Edits to a 71-residue minibinder against bacterial large ribosomal subunit protein uL10

Target sequence: MPNQKNIHQLAELIKGLSDSKAVILTEYAGLSVSEQNQLRNEASKNDAVFVVTKNNLLRLALKETNADLVDTLDSFLNGPTAVLFSKKDAVAGAKVVMNFADDHDKLKIKSGIMDGKAITPVEITSLSKLPSREQLLSSLLAQLQAPAQALVRQLSAPIQNLVYGLDALRNKLSA

Starting binder: GDEDEDEERAKRLKKALKAFVKKHGLDLELLEEIEEELEEKVKDPKLLAEAYARIMPYFRKKAAIKAAASQ

Predicted complex (target, then binder):
Amino acid sequence: MPNQKNIHQLAELIKGLSDSKAVILTEYAGLSVSEQNQLRNEASKNDAVFVVTKNNLLRLALKETNADLVDTLDSFLNGPTAVLFSKKDAVAGAKVVMNFADDHDKLKIKSGIMDGKAITPVEITSLSKLPSREQLLSSLLAQLQAPAQALVRQLSAPIQNLVYGLDALRNKLSA
Amino acid sequence: GDEDEDEERAKRLKKALKAFVKKHGLDLELLEEIEEELEEKVKDPKLLAEAYARIMPYFRKKAAIKAAASQ
């Protein structure tokens, strides 16, 4: 009989790779059980799932869901690997991993997948610096309730990029 | 008058956001969820247009992160 545990875990990996907005591959060696449970709890609060898995099962799941990325990601499938599946918001999952890694140097980020592309730890760091869905909405609603000039200045450099982007967008629409 | 112009601007920005997100293979479902909640809570078309204009740099940054990825 095929190993039923492996069959169930493979199905969960395929579902996670297919359904998630971002997938982050980590090396978790050296984390205590308490630290791993803490990370699972933080992931759950942010609609993400942290899964410890066998590299061969993850490789098989990638062949099924992201066959074009298998060669790129294969080099990261060595040693103890855990995966964070960020289900609804790629930014939220990136923040969970980066915040935990800042406090726990044993957690190492290997790579990730976003929008069908493999991404590096540098890009995951950049992603984590963006506002999450909820932060973006809260900031927008607060900005709209205050005097526009004062709020725009308080929200920093993205405000200047917004004004530039609006001008460019307007020009394209008038064509 | 002025409300009609603001409504048209909001519609143009919303359409351009969706086109940008689709063009770059970004998360359209996320954009649609943001638009739905924003339109529920913001009824002034001038403010709605400003909100859509502010969302555009967010998706431009996500596109840049995706483009920097080698694959």

All structures and effects described here came from computational prediction, and none was measured.

Trial 1. Benchmarked against the starting binder, the first working design, R9V + I65N ranked far lower for predicted binding. The binder's R9, in helix 1, had no stable contact, whereas its I65, in helix 3, had rested against target E123, S126 and L127. The variant could not be placed reliably. A shorter, polar asparagine probably suited that patch poorly, although neither edit was tested alone.

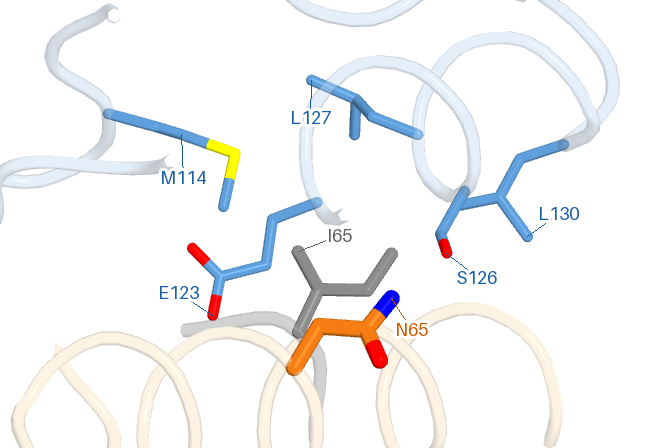
I65N overlaid on the earlier pose near target E123, S126 and L127, with the old side chain gray, the new one orange and target residues blue. Each close-up shows one of several predicted models, with close polar atoms joined by dashes; the description keeps to bonds found in a majority of the models.

Trial 2. The binder carrying R12K + G25N + I65Y showed a large predicted loss of affinity relative to the working design. No dependable complex emerged. Binder R12 had lain outside the interface, and loop residue G25 had only grazed target D115. Tyrosine may have been too bulky for the I65 site, or the loop may have needed glycine's flexibility.

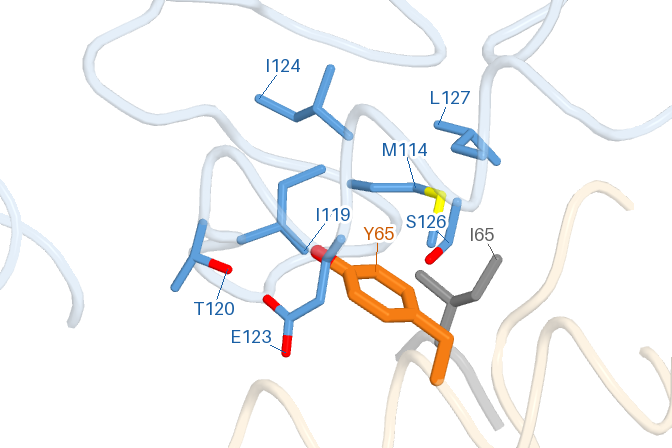
I65Y overlaid on the earlier pose near target E123, S126 and L127.

Trial 3. Predicted binding by E29P + R54E + Y58L trailed that of the working design by a wide margin. Binder E29 had formed a salt bridge with target K21, R54 had contacted target L140 and Q143, and Y58 had covered target L130, P131 and L136. The new pose was too uncertain to interpret. Proline could have disturbed helix 2, and leucine offered less surface than the aromatic ring.

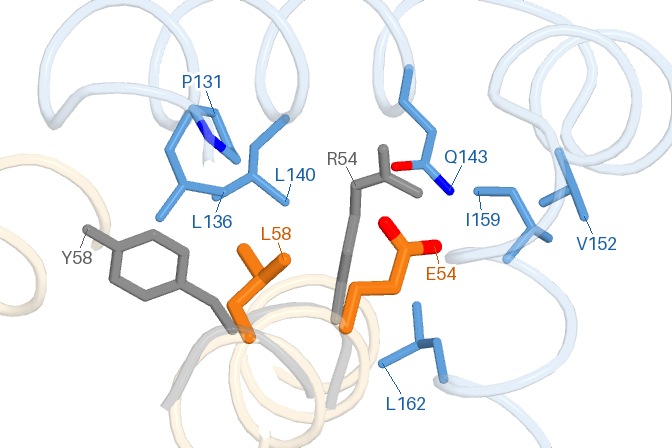
Y58L and R54E overlaid on the earlier pose near target P131, L136, L140 and Q143.

Trial 4. E37Q + Y58T was predicted to be a strongly affinity-reducing change. No reliable arrangement was found. Glutamine removed the charge with which binder E37, in helix 2, had paired with target R133. Threonine was probably too small to span the nonpolar patch beneath binder Y58. Either loss could have been responsible.

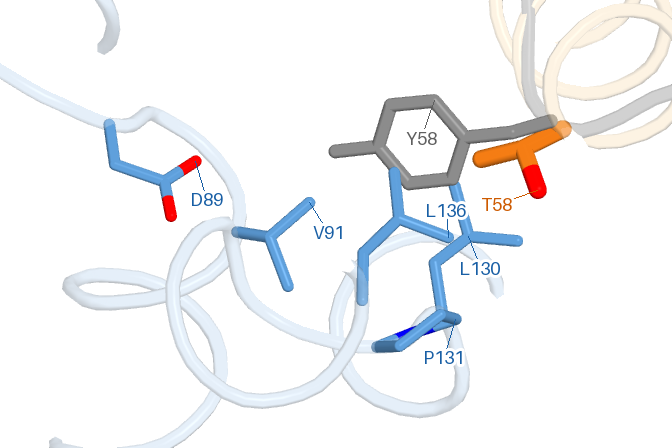
Y58T overlaid on the earlier pose near target L130, P131 and L136.

Trial 5. Against the working design, L30E + R54I + Y58L ranked far lower for predicted binding. Binder L30, in helix 2, had leaned on target R133, but the variant's contacts could not be assigned. Loss of the ring at binder position 58 was common to trials 3 to 5, making it a plausible, though unproven, cause.

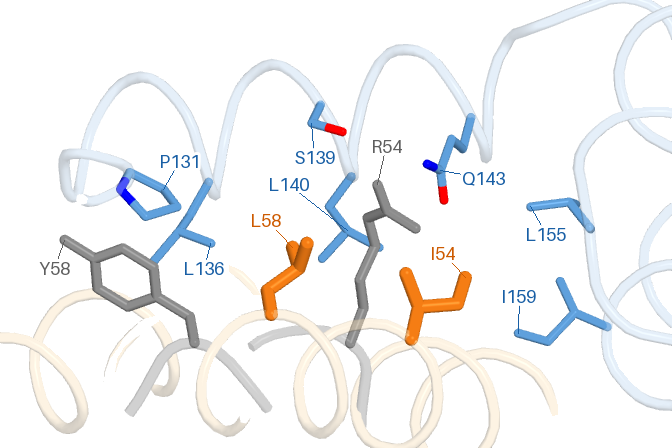
R54I and Y58L near target P131, L136, L140 and Q143.

Trial 6. The binder carrying R54E + Q71N showed essentially no change in predicted affinity. Binder E54, in helix 3, still lay against target L140 but lost arginine's hydrogen bond to target Q143. The binder's terminal residue had no lasting contact in either form. That hydrogen bond therefore seemed dispensable, and R54E alone was unlikely to explain trial 3. The starting binder remained the working design.

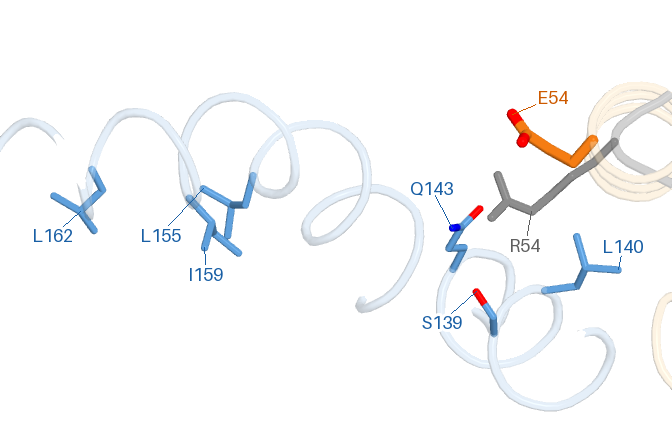
R54E near target L140 and Q143.

Trial 7. Predicted binding by L47Q + Y58W + R60Q surpassed that of the working design. In helix 3, binder Q47 replaced leucine's nonpolar contact with target L144 by a hydrogen bond to that residue's backbone. Binder W58 kept tyrosine's contacts with target P131 and L136 and added a hydrogen bond to the P131 backbone, while position 60 stayed out of the interface. The pose shifted: target L130 left the ring and met binder I65, and binder I34 reached target R133. Tryptophan's broad ring and NH donor plausibly suited a nonpolar patch with an exposed carbonyl, but its share of the gain was not isolated. All three edits entered the working design.

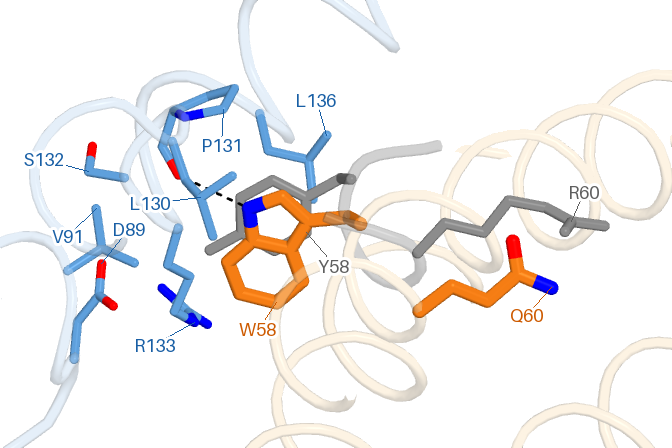
Y58W and R60Q, with target L130, P131, R133 and L136.

Trial 8. L38F + Q47H was predicted to reduce affinity sharply. The complex was no longer well defined. Binder L38, in helix 2, had sat against target L137, where phenylalanine may have been too large. Histidine may also have been unable to reproduce the hydrogen bond from binder Q47 to the target L144 backbone.

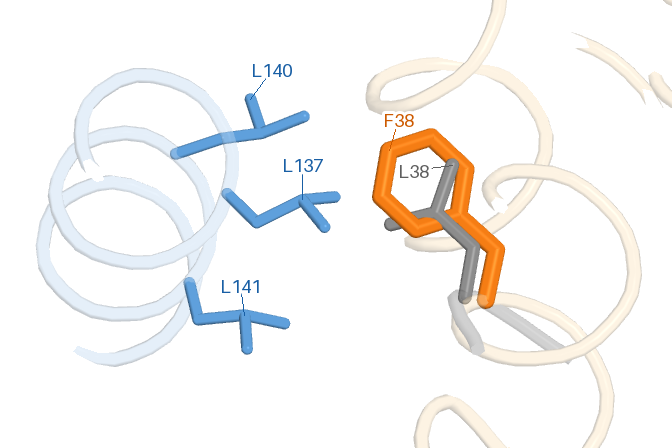
L38F overlaid on the earlier pose near target L137, L140 and L141.

Trial 9. Benchmarked against the working design, G25S + L38I + K61F ranked far lower for predicted binding. No trustworthy pose was obtained. The edits stiffened the binder loop beside target D115, changed the branching of the side chain facing target L137, and placed a rigid ring where binder K61 had touched target L130. The contacts did not reveal which mattered.

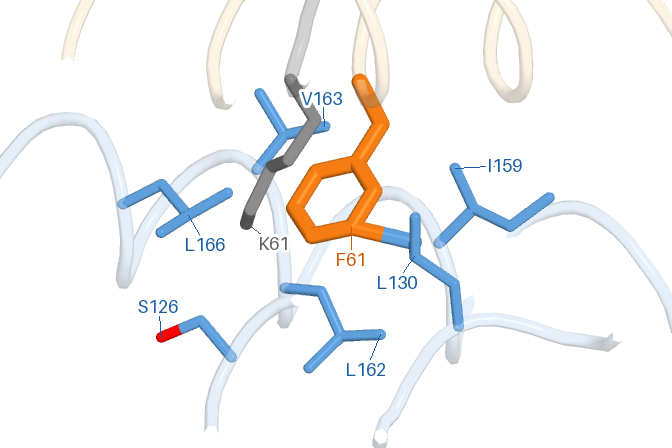
K61F near target S126, L130 and L166.

Trial 10. The binder carrying L26M + E33D + E37M showed a predicted loss of affinity. Binder M26 made fuller contact with target D115 than leucine had, and position 33 remained marginal to target R133. Binder M37 kept the contact with target L137 but lost the salt bridge to R133. In the shifted pose, binder K62 gained contacts while I34, E50 and I65 each lost one. The missing charge pair was a likely contributor, consistent with trial 4.

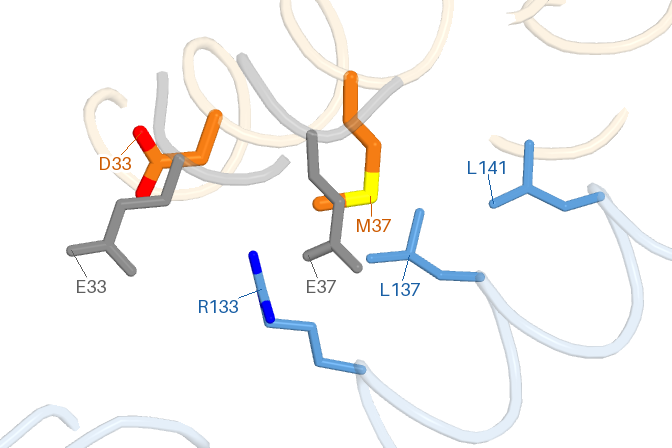
E37M and E33D near target R133, L137 and L141.

Trial 11. Predicted binding by I34T + R54G exceeded that of the working design. In helix 2, binder I34 had simply rested on target R133, whereas T34 hydrogen-bonded to it and touched target L137. Binder G54 gave up the bond to target Q143 and scarcely reached L140. Nearby, binder I55 moved from target L140 to L136, and W58 gained contact with R133. Threonine's hydroxyl and methyl groups probably suited this boundary between charged and nonpolar surface, although removing the arginine may also have helped. Both edits were carried forward.

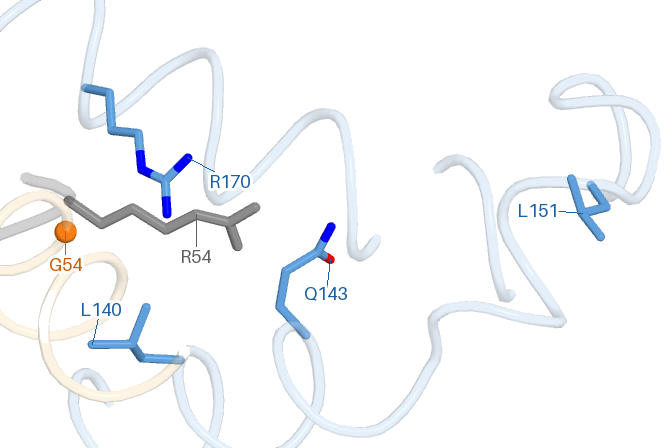
R54G near target L140 and Q143.

Trial 12. L30E + K61Q + A68K was predicted to be an affinity-enhancing change. The pose shifted, and binder position 30, previously at the fringe of target K88 and R133, now lay against target K21, though also near the like-charged D89. Binder Q61 kept lysine's contact with target L130 but not with L173, and position 68 still only brushed target E123. Glutamate near K21 and lysine near E123 may have improved charge complementarity, but neither formed a salt bridge, so the contacts explained little of the gain. This variant became the working design.

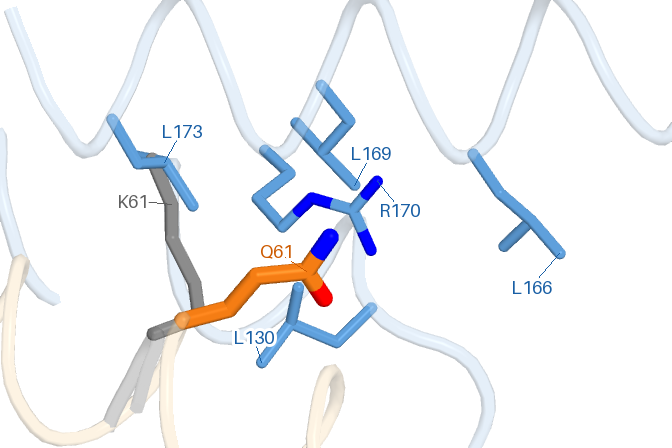
K61Q near target L130 and L173.

Trial 13. Against the working design, Q61A + K68A ranked lower for predicted binding. Binder Q61 had packed against target L130, whereas A61, in a shifted pose, only skimmed target L130, V163 and L166. Position 68 stayed peripheral to target E123. Alanine was probably too short to cover L130, although losing the lysine's charge could also have contributed.

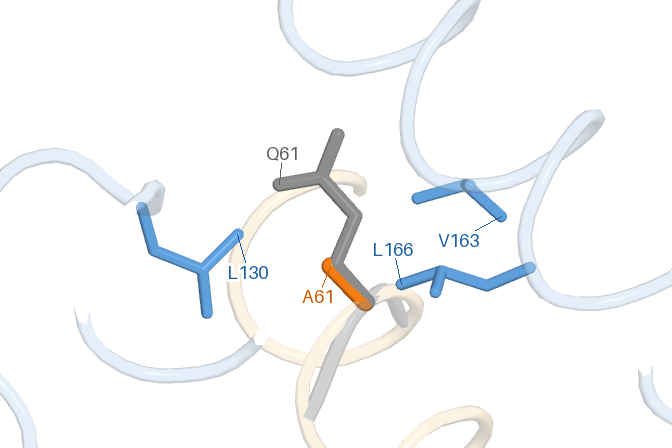
Q61A, with the old binder overlaid on the new pose, near target L130, V163 and L166.

Trial 14. The binder carrying E29D + E33F + A69P showed a large predicted loss of affinity. Its placement was uncertain. Aspartate shortened the binder side chain that had paired with target K21, and phenylalanine replaced an acid near target K21 and R133. Proline may have distorted the end of helix 3, where binder A69 had nestled against target I119 and E123.

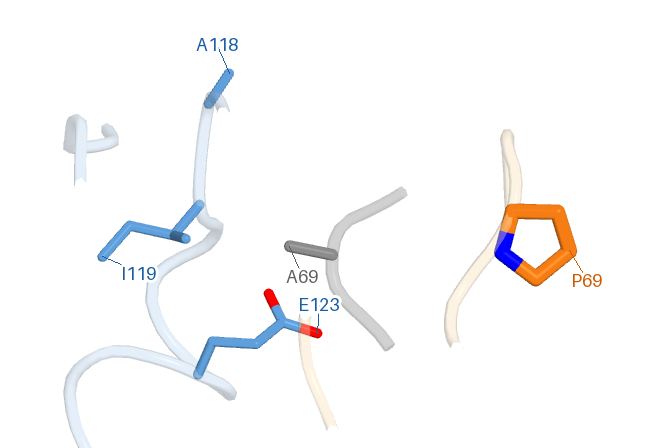
A69P overlaid on the earlier pose near target A118, I119 and E123.

Trial 15. Predicted binding by V42F + I65V + K68I fell far behind that of the working design. No credible pose resulted. The edits enlarged the binder loop residue touching target L144, removed the charge near target E123, and trimmed binder I65, which had spanned target E123, S126, L127 and L130. Together with trials 1 and 2, this suggested a close fit for isoleucine, though position 65 was never changed alone.

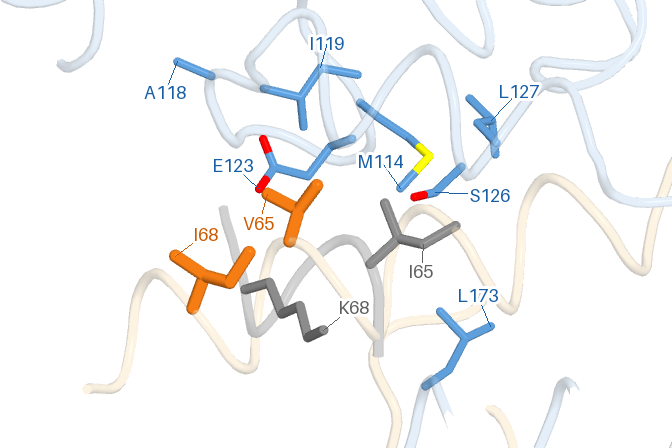
I65V and K68I overlaid on the earlier pose near target E123, S126 and L127.

Trial 16. L38F + E50P + A64M was predicted to be strongly affinity-reducing. The complex could not be modelled with confidence. Binder E50 had only grazed target L144, and A64 had no persistent contact. Proline within helix 3, or renewed crowding of target L137 by binder F38, could have accounted for the loss.

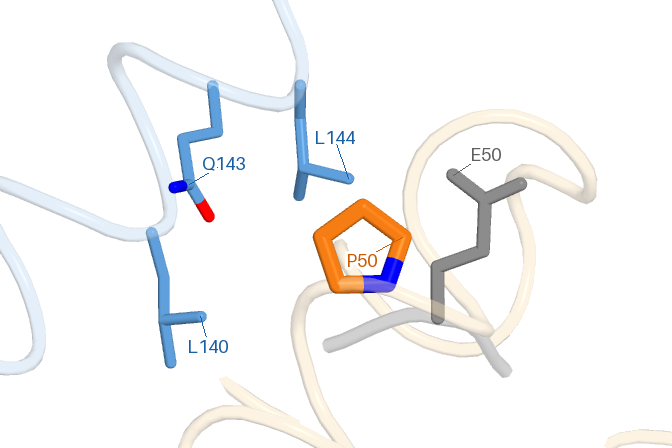
E50P overlaid on the earlier pose near target L140, Q143 and L144.

Trial 17. Benchmarked against the working design, E33W + L38T + A64Y ranked far lower for predicted binding. The pose was again unresolved. Large rings replaced two binder residues with little or no target contact, and threonine offered target L137 less nonpolar surface than leucine. Every variant altering binder L38 had fared poorly, always alongside other edits.

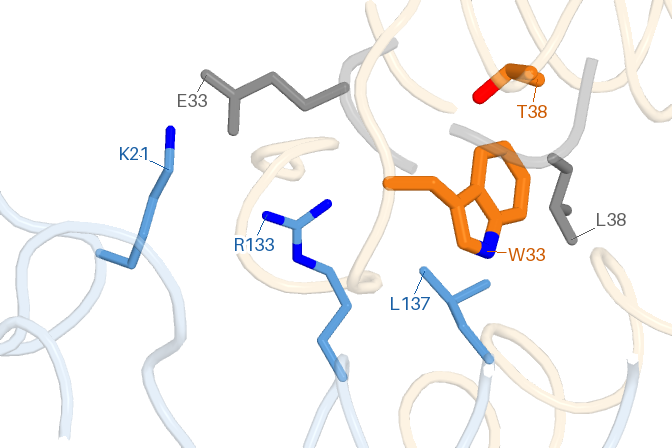
E33W and L38T overlaid on the earlier pose near target K21, R133 and L137.

The best design overall was that of trial 12, which carried L30E + I34T + L47Q + R54G + Y58W + R60Q + K61Q + A68K. It ranked far above the starting binder for predicted binding, and its interface was modelled with confidence.

Final binder: GDEDEDEERAKRLKKALKAFVKKHGLDLEELEETEEELEEKVKDPKQLAEAYAGIMPWFQQKAAIKAKASQ

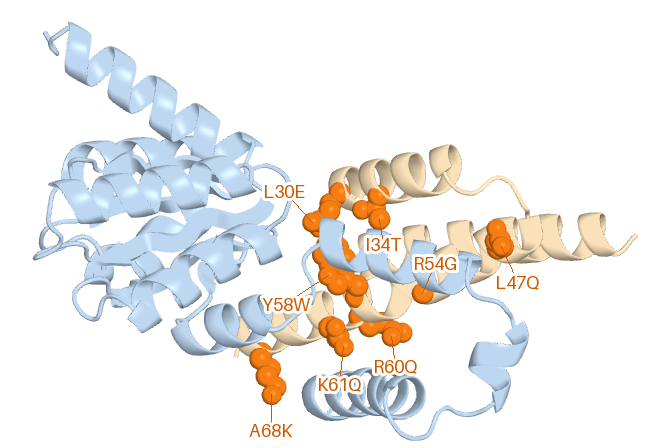
The final complex, with the target pale blue, the binder pale orange and side chains that differ from the start as orange spheres.

The predictions favored nonpolar coverage of the target's exposed leucines, flanked by polar contacts. In binder helix 3, this meant a large aromatic at 58, with tryptophan covering target V91, P131, R133 and L136 and hydrogen-bonding to the P131 backbone. It also meant isoleucine at 65 against target L127 and L130, a side chain longer than alanine at 61, and glutamine at 47 to reach the target L144 backbone. Binder K66 and A69 held the far end against target D115 and I119, while position 54 needed no long side chain. Along helix 2 and its flanking loops, the favored binder residues were leucine at 38 for target L137, threonine at 34 and glutamate at 37 for target R133, and acids at 27 and 29 for target K21.

With the caveat that edits were always tested in groups, the predictions argued against losing the ring at binder position 58, replacing L38 or I65, neutralizing E37, giving up G25, adding aromatic bulk at 33, 42 or 61, and placing proline in the contacting helices.